Designing a nanobody against ribosomal protein uS10

The target is small ribosomal subunit protein uS10 from Wolbachia pipientis subsp. Culex pipiens.

Target sequence: MKQDIYIRIKAFDCSLLEKCIREFIDQLKQFNADLSGPIALPRKDSKFTVNRSPHVDKKSREQFEMRISKRLIIVHNPTSTMMKMLADLSFSAGVEVDLKVKEVNI

Starting nanobody, numbered sequentially along the chain: QWQLVESGGGLVQAGGSLRLSCTASGFTVSSYVMGWYRQTAGNEREWVAFISSRGTTVYADSVKGRFTISRDNAKNTVYLQMNSLKPEDTAVYYCAAQKGYFSSEKHWGQGTPVTVSS

Every structure and every effect on binding described here comes from a computational prediction, not a measurement.

1. How does F102L compare with the starting design? The binder's F102, in CDR3, nestles among target residues F24, Q27, L28, F31, M82, M85, L86 and L89. The mutant is predicted to perform far worse, and the model cannot place it reliably. Leucine is hydrophobic too, but may be too small for this broad patch.

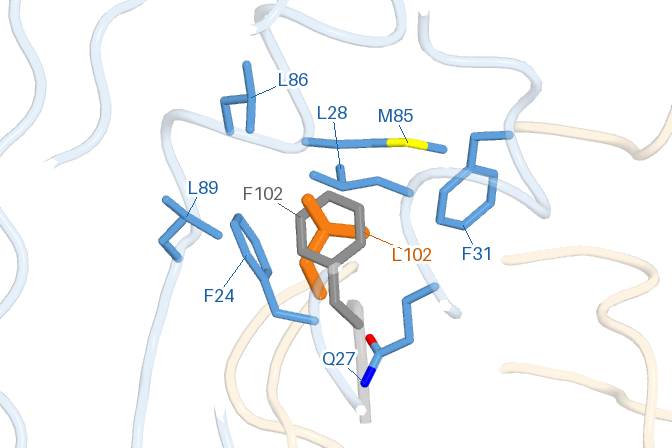
F102L, with the old side chain in gray, the new in orange, and target residues including F24, L28 and F31 in blue. Each close-up shows one of several predicted models, with close polar atoms joined by dashes; the description keeps to bonds found in a majority of the models.

2. Imagine the CDR2 mutant F50V/T57Q, where F50 lay against the target's F31 and M85, and T57 made a backbone hydrogen bond to its K84. How would affinity compare? Predicted affinity is lower, with no dependable binding geometry. Losing the ring may be the cause, but the two mutations cannot be judged separately.

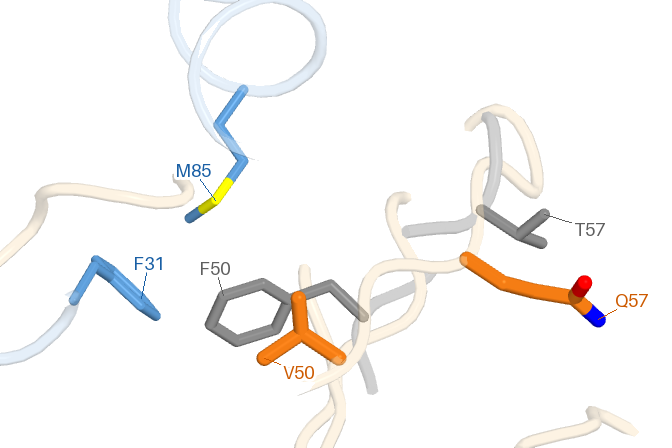
F50V/T57Q with target residues F31 and M85.

3. Which way does binding move when F102G removes the ring from the target's hydrophobic patch? Sharply downward, in the prediction. No clear complex emerges; glycine presumably leaves the patch uncovered and loosens the loop.

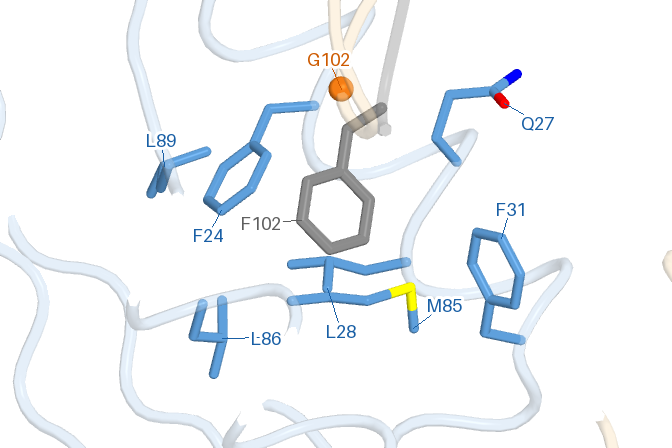
F102G on the earlier design's pose, with target residues including F24, L28 and L86.

4. How does Y101L affect the binder, given that Y101 in CDR3 rests on the target's M85 and D88 and hydrogen-bonds to the latter? It is predicted to fall far short of the start. Its contacts are uncertain, and losing either the flat ring or the hydroxyl could be responsible.

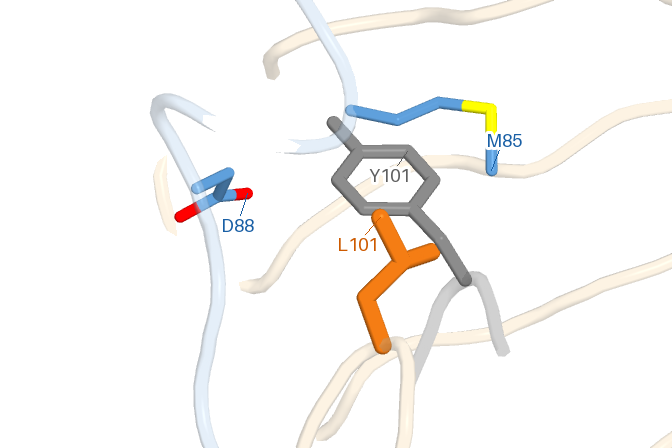
Y101L with target residues M85 and D88.

5. Suppose the only mutation is S103D, at a CDR3 serine that just grazes the target's Q27. What happens to affinity? It is computed to be roughly unchanged, and serine stays. The aspartate sits near the target's similarly negative E23, so perhaps solvent exposure softens the repulsion.

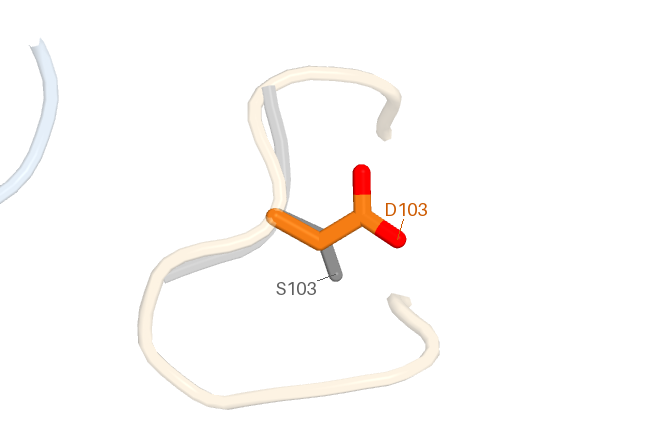
S103D, with no target residue close enough to be drawn.

6. Where does V58Q, at a CDR2 valine touching the target's K84 and M85, take binding? Downward, the model predicts, without settling on an arrangement. A compact, nonpolar side chain probably suits methionine and the carbon stretch of lysine better than a longer, polar one.

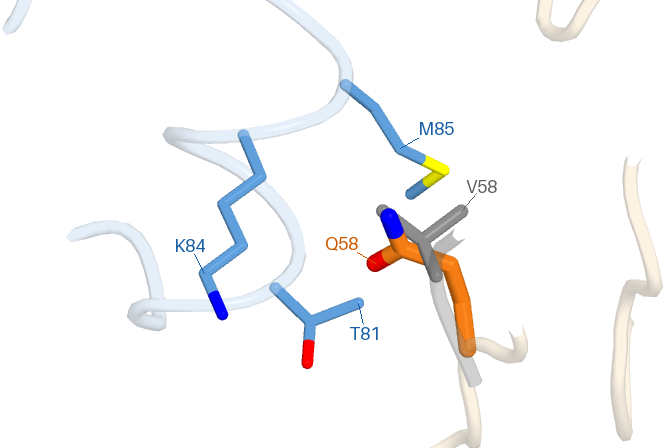
V58Q with target residues T81, K84 and M85.

7. How does F102T fare, with threonine replacing the ring beside the target's F24, L28 and F31? It is predicted to trail the start by a wide margin. Its placement is unreliable, and a small, partly polar residue likely covers little of this greasy surface.

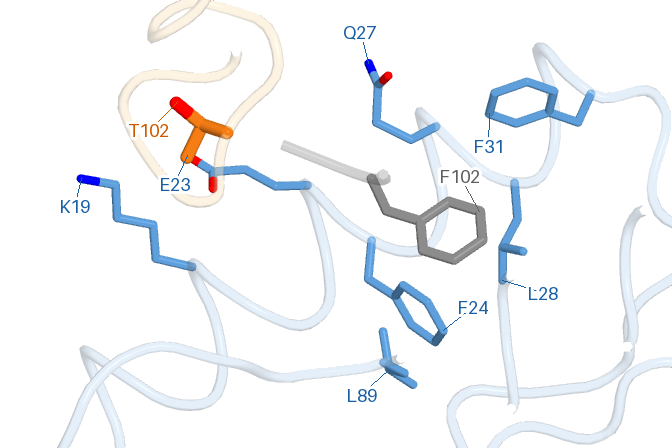
F102T on the earlier design's pose, with target residues including F24, Q27 and L28.

8. Picture T56I/K99R: T56 in CDR2 only brushes the target's K84 and D88, while K99 in CDR3 has no consistent target contact. How would affinity compare? Predicted affinity is higher, and this becomes the best design so far, with both mutations carried forward. I56 now packs against K84 and D88, whereas R99 still makes no lasting contact. The added packing is the likelier explanation, though neither mutation is tested alone.

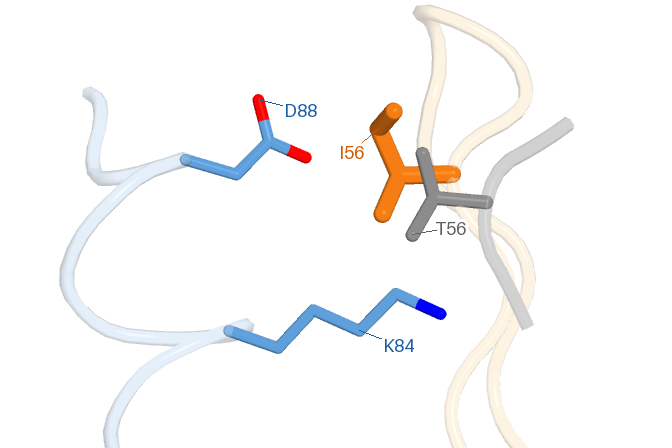
T56I with target residues K84 and D88.

9. Which direction does binding move with S52T, at a CDR2 serine hydrogen-bonded to the target's D88? Modelled binding drops steeply from the best design so far, leaving no trustworthy structure. Threonine keeps the hydroxyl, so its extra methyl may crowd the site or misalign the bond.

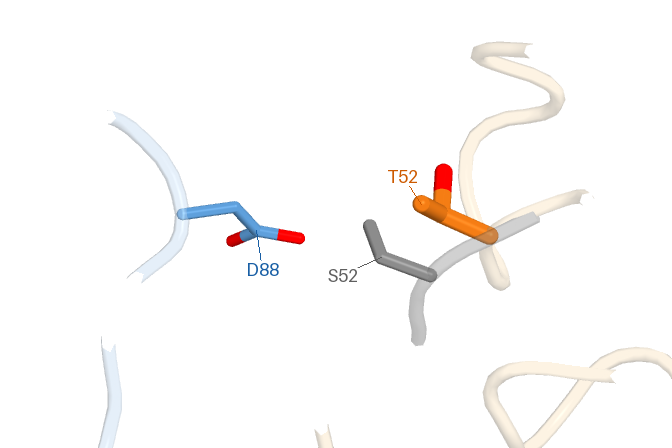
S52T with target residue D88.

10. How does S103G measure up, given that this serine only skims the target's E23 and Q27? It is expected to underperform, and its position on the target is uncertain. Such light contacts do not explain the loss, although glycine might make CDR3 too flexible.

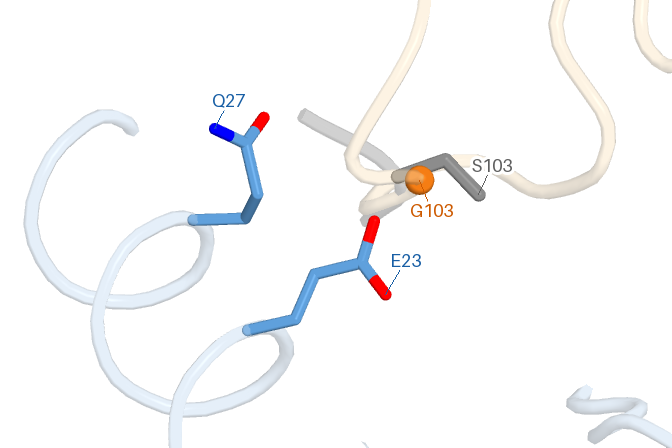
S103G on the earlier design's pose, with target residues E23 and Q27.

11. Imagine F102K, which puts lysine where the ring meets the target's F24, L28 and L86. What becomes of affinity? It is predicted to be much lower, with no convincing complex. Burying a charge among these nonpolar side chains is probably costly.

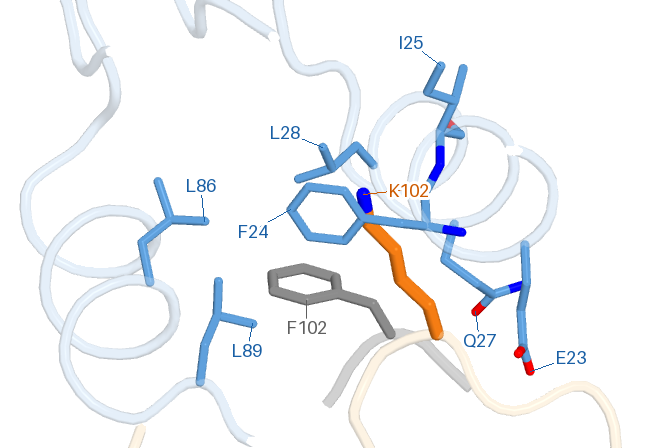
F102K on the earlier design's pose, with target residues including F24, L28 and L86.

12. Which way does binding go when V58D replaces the valine lying against the target's K84 and M85? Far downward, by the prediction. The new contacts are unresolved, but any attraction to K84 apparently cannot replace nonpolar packing, consistent with the milder loss from glutamine.

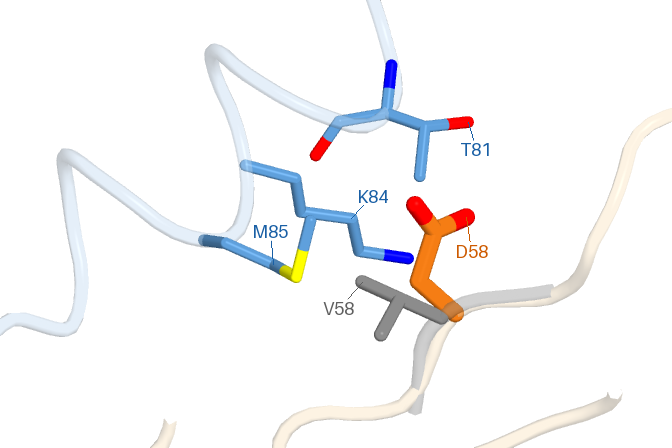
V58D on the earlier design's pose, with target residues T81, K84 and M85.

13. How does F102T perform with T56I/K99R in place, where F102 still covers the same target patch? It is predicted to do far worse than the best design so far, again without a reliable placement. The earlier gain seems unable to compensate for the missing ring.

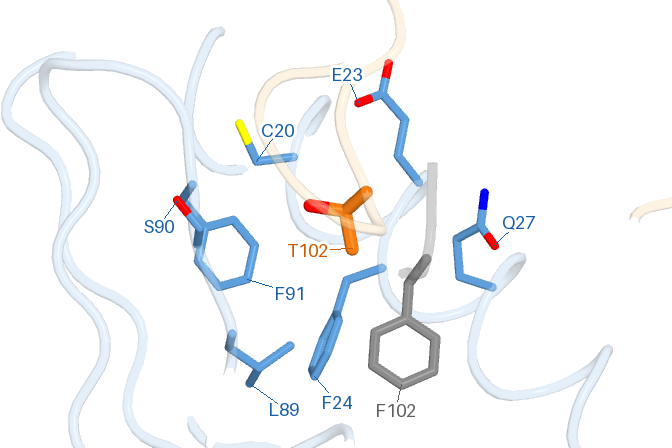
F102T with target residues including E23, F24, Q27 and L89.

14. Consider S103R, which swaps the serine at the fringe of the target's E23 and Q27 for arginine. How would affinity compare? Computed affinity is higher, and the mutation is kept. R103 forms a salt bridge with E23, probably because it combines positive charge with the reach that serine lacks. Since aspartate was tolerated, the bridge looks like a bonus more than a requirement.

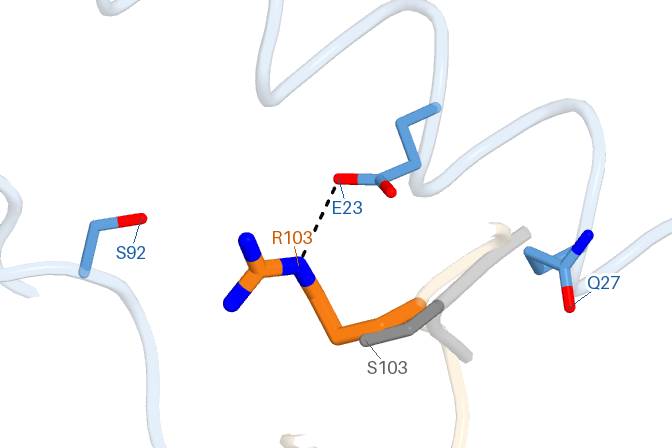
S103R with target residues E23, Q27 and S92.

15. Where does binding move with Y101F, at the tyrosine that lies on the target's M85 and D88 and hydrogen-bonds to D88? Upward, the model predicts, making this the best design so far. F101 keeps the packing without the hydrogen bond. Elsewhere, the binder's V58 gains contact with target T81, and its F50 loses contact with target M85. Read alongside Y101L, this suggests that the ring is what matters; the hydroxyl may not repay the cost of shedding its water.

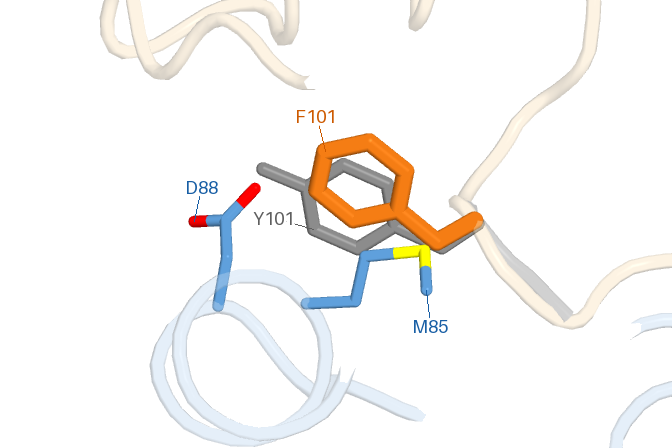
Y101F with target residues M85 and D88.

16. How does R103H compare, replacing the arginine paired with the target's E23? It is predicted to underperform, so arginine stays. H103 makes only glancing contact with target Q27, and the binder's S52 loses its hydrogen bond to target D88. Histidine, shorter and mostly uncharged, presumably cannot sustain the salt bridge.

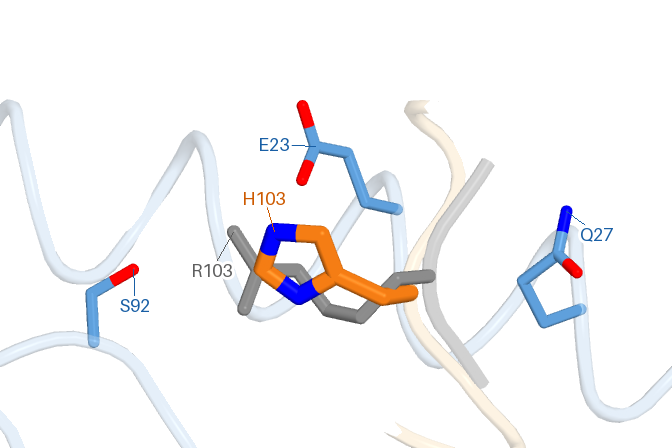
R103H with target residues E23, Q27 and S92.

17. Suppose F102L is made in the best design so far, whose ring still spans the target's hydrophobic patch. How would affinity respond? Predicted affinity is far lower. L102 touches much of the patch but misses target M82 and L86. The binder also loses R103's salt bridge to target E23 and the backbone hydrogen bonds from T57 to target K84 and from S104 to E23. New packing, of binder W47 and F50 on target M85 and binder S104 on target Q27, does not compensate. The larger ring probably helps seat the whole interface.

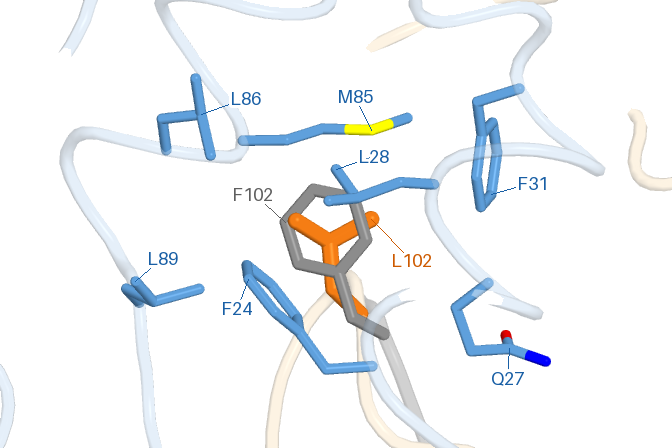
F102L with target residues including F24, L28, F31 and M85.

18. Which direction does binding take with S52R/I56N, where S52 hydrogen-bonds to the target's D88 and I56 leans on its K84 and D88? Steeply downward in the model, with no clear bound arrangement. Arginine may be too bulky, and asparagine may give up nonpolar packing, but their effects cannot be separated.

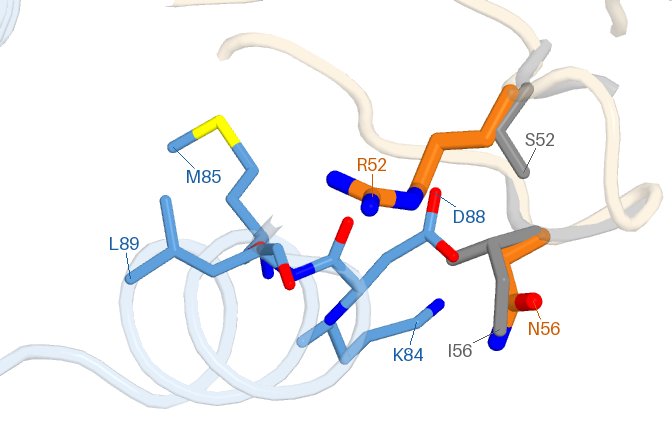
S52R/I56N on the earlier design's pose, with target residues K84, M85, D88 and L89.

The best design overall is mutant 15, carrying T56I/K99R/Y101F/S103R. It is predicted to bind far better than the start, with moderate confidence in the modelled interface.

Final sequence: QWQLVESGGGLVQAGGSLRLSCTASGFTVSSYVMGWYRQTAGNEREWVAFISSRGITVYADSVKGRFTISRDNAKNTVYLQMNSLKPEDTAVYYCAAQRGFFRSEKHWGQGTPVTVSS

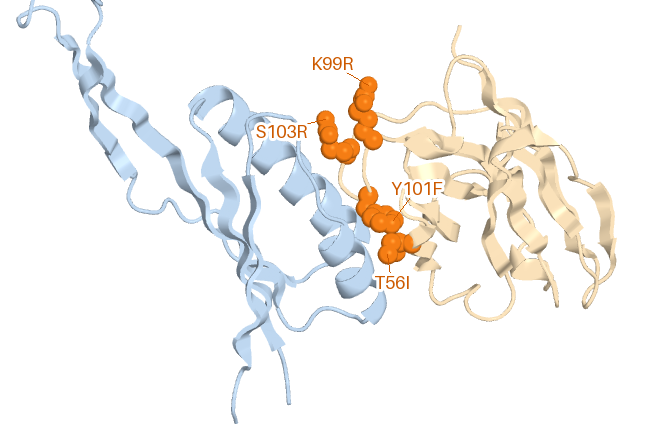
The final complex, with the target in pale blue, the binder in pale orange, and side chains that differ from the start as orange spheres.

Above all, the predictions favor phenylalanine at binder position 102, covering the target patch around F24, L28, F31, M82, M85, L86 and L89. They also favor an aromatic ring at 101, preferably phenylalanine, and nonpolar side chains near target K84: valine at binder position 58 and probably isoleucine at 56. The binder's W47 and F50 add aromatic packing against target F31.

Around this core, the favored design has a small serine at 52 and an arginine at 54 facing target D88, and a long, positive arginine at 103 reaching target E23. The binder's T57, K64, S104 and K106 hydrogen-bond to target K84, T81, E23 and Q27, respectively, though W47, R54, K64, S104 and K106 are never varied. The predictions argue against smaller or charged residues at 102, leucine at 101, polar or acidic residues at 58, extra bulk at 52, and glycine or histidine in place of the arginine at 103.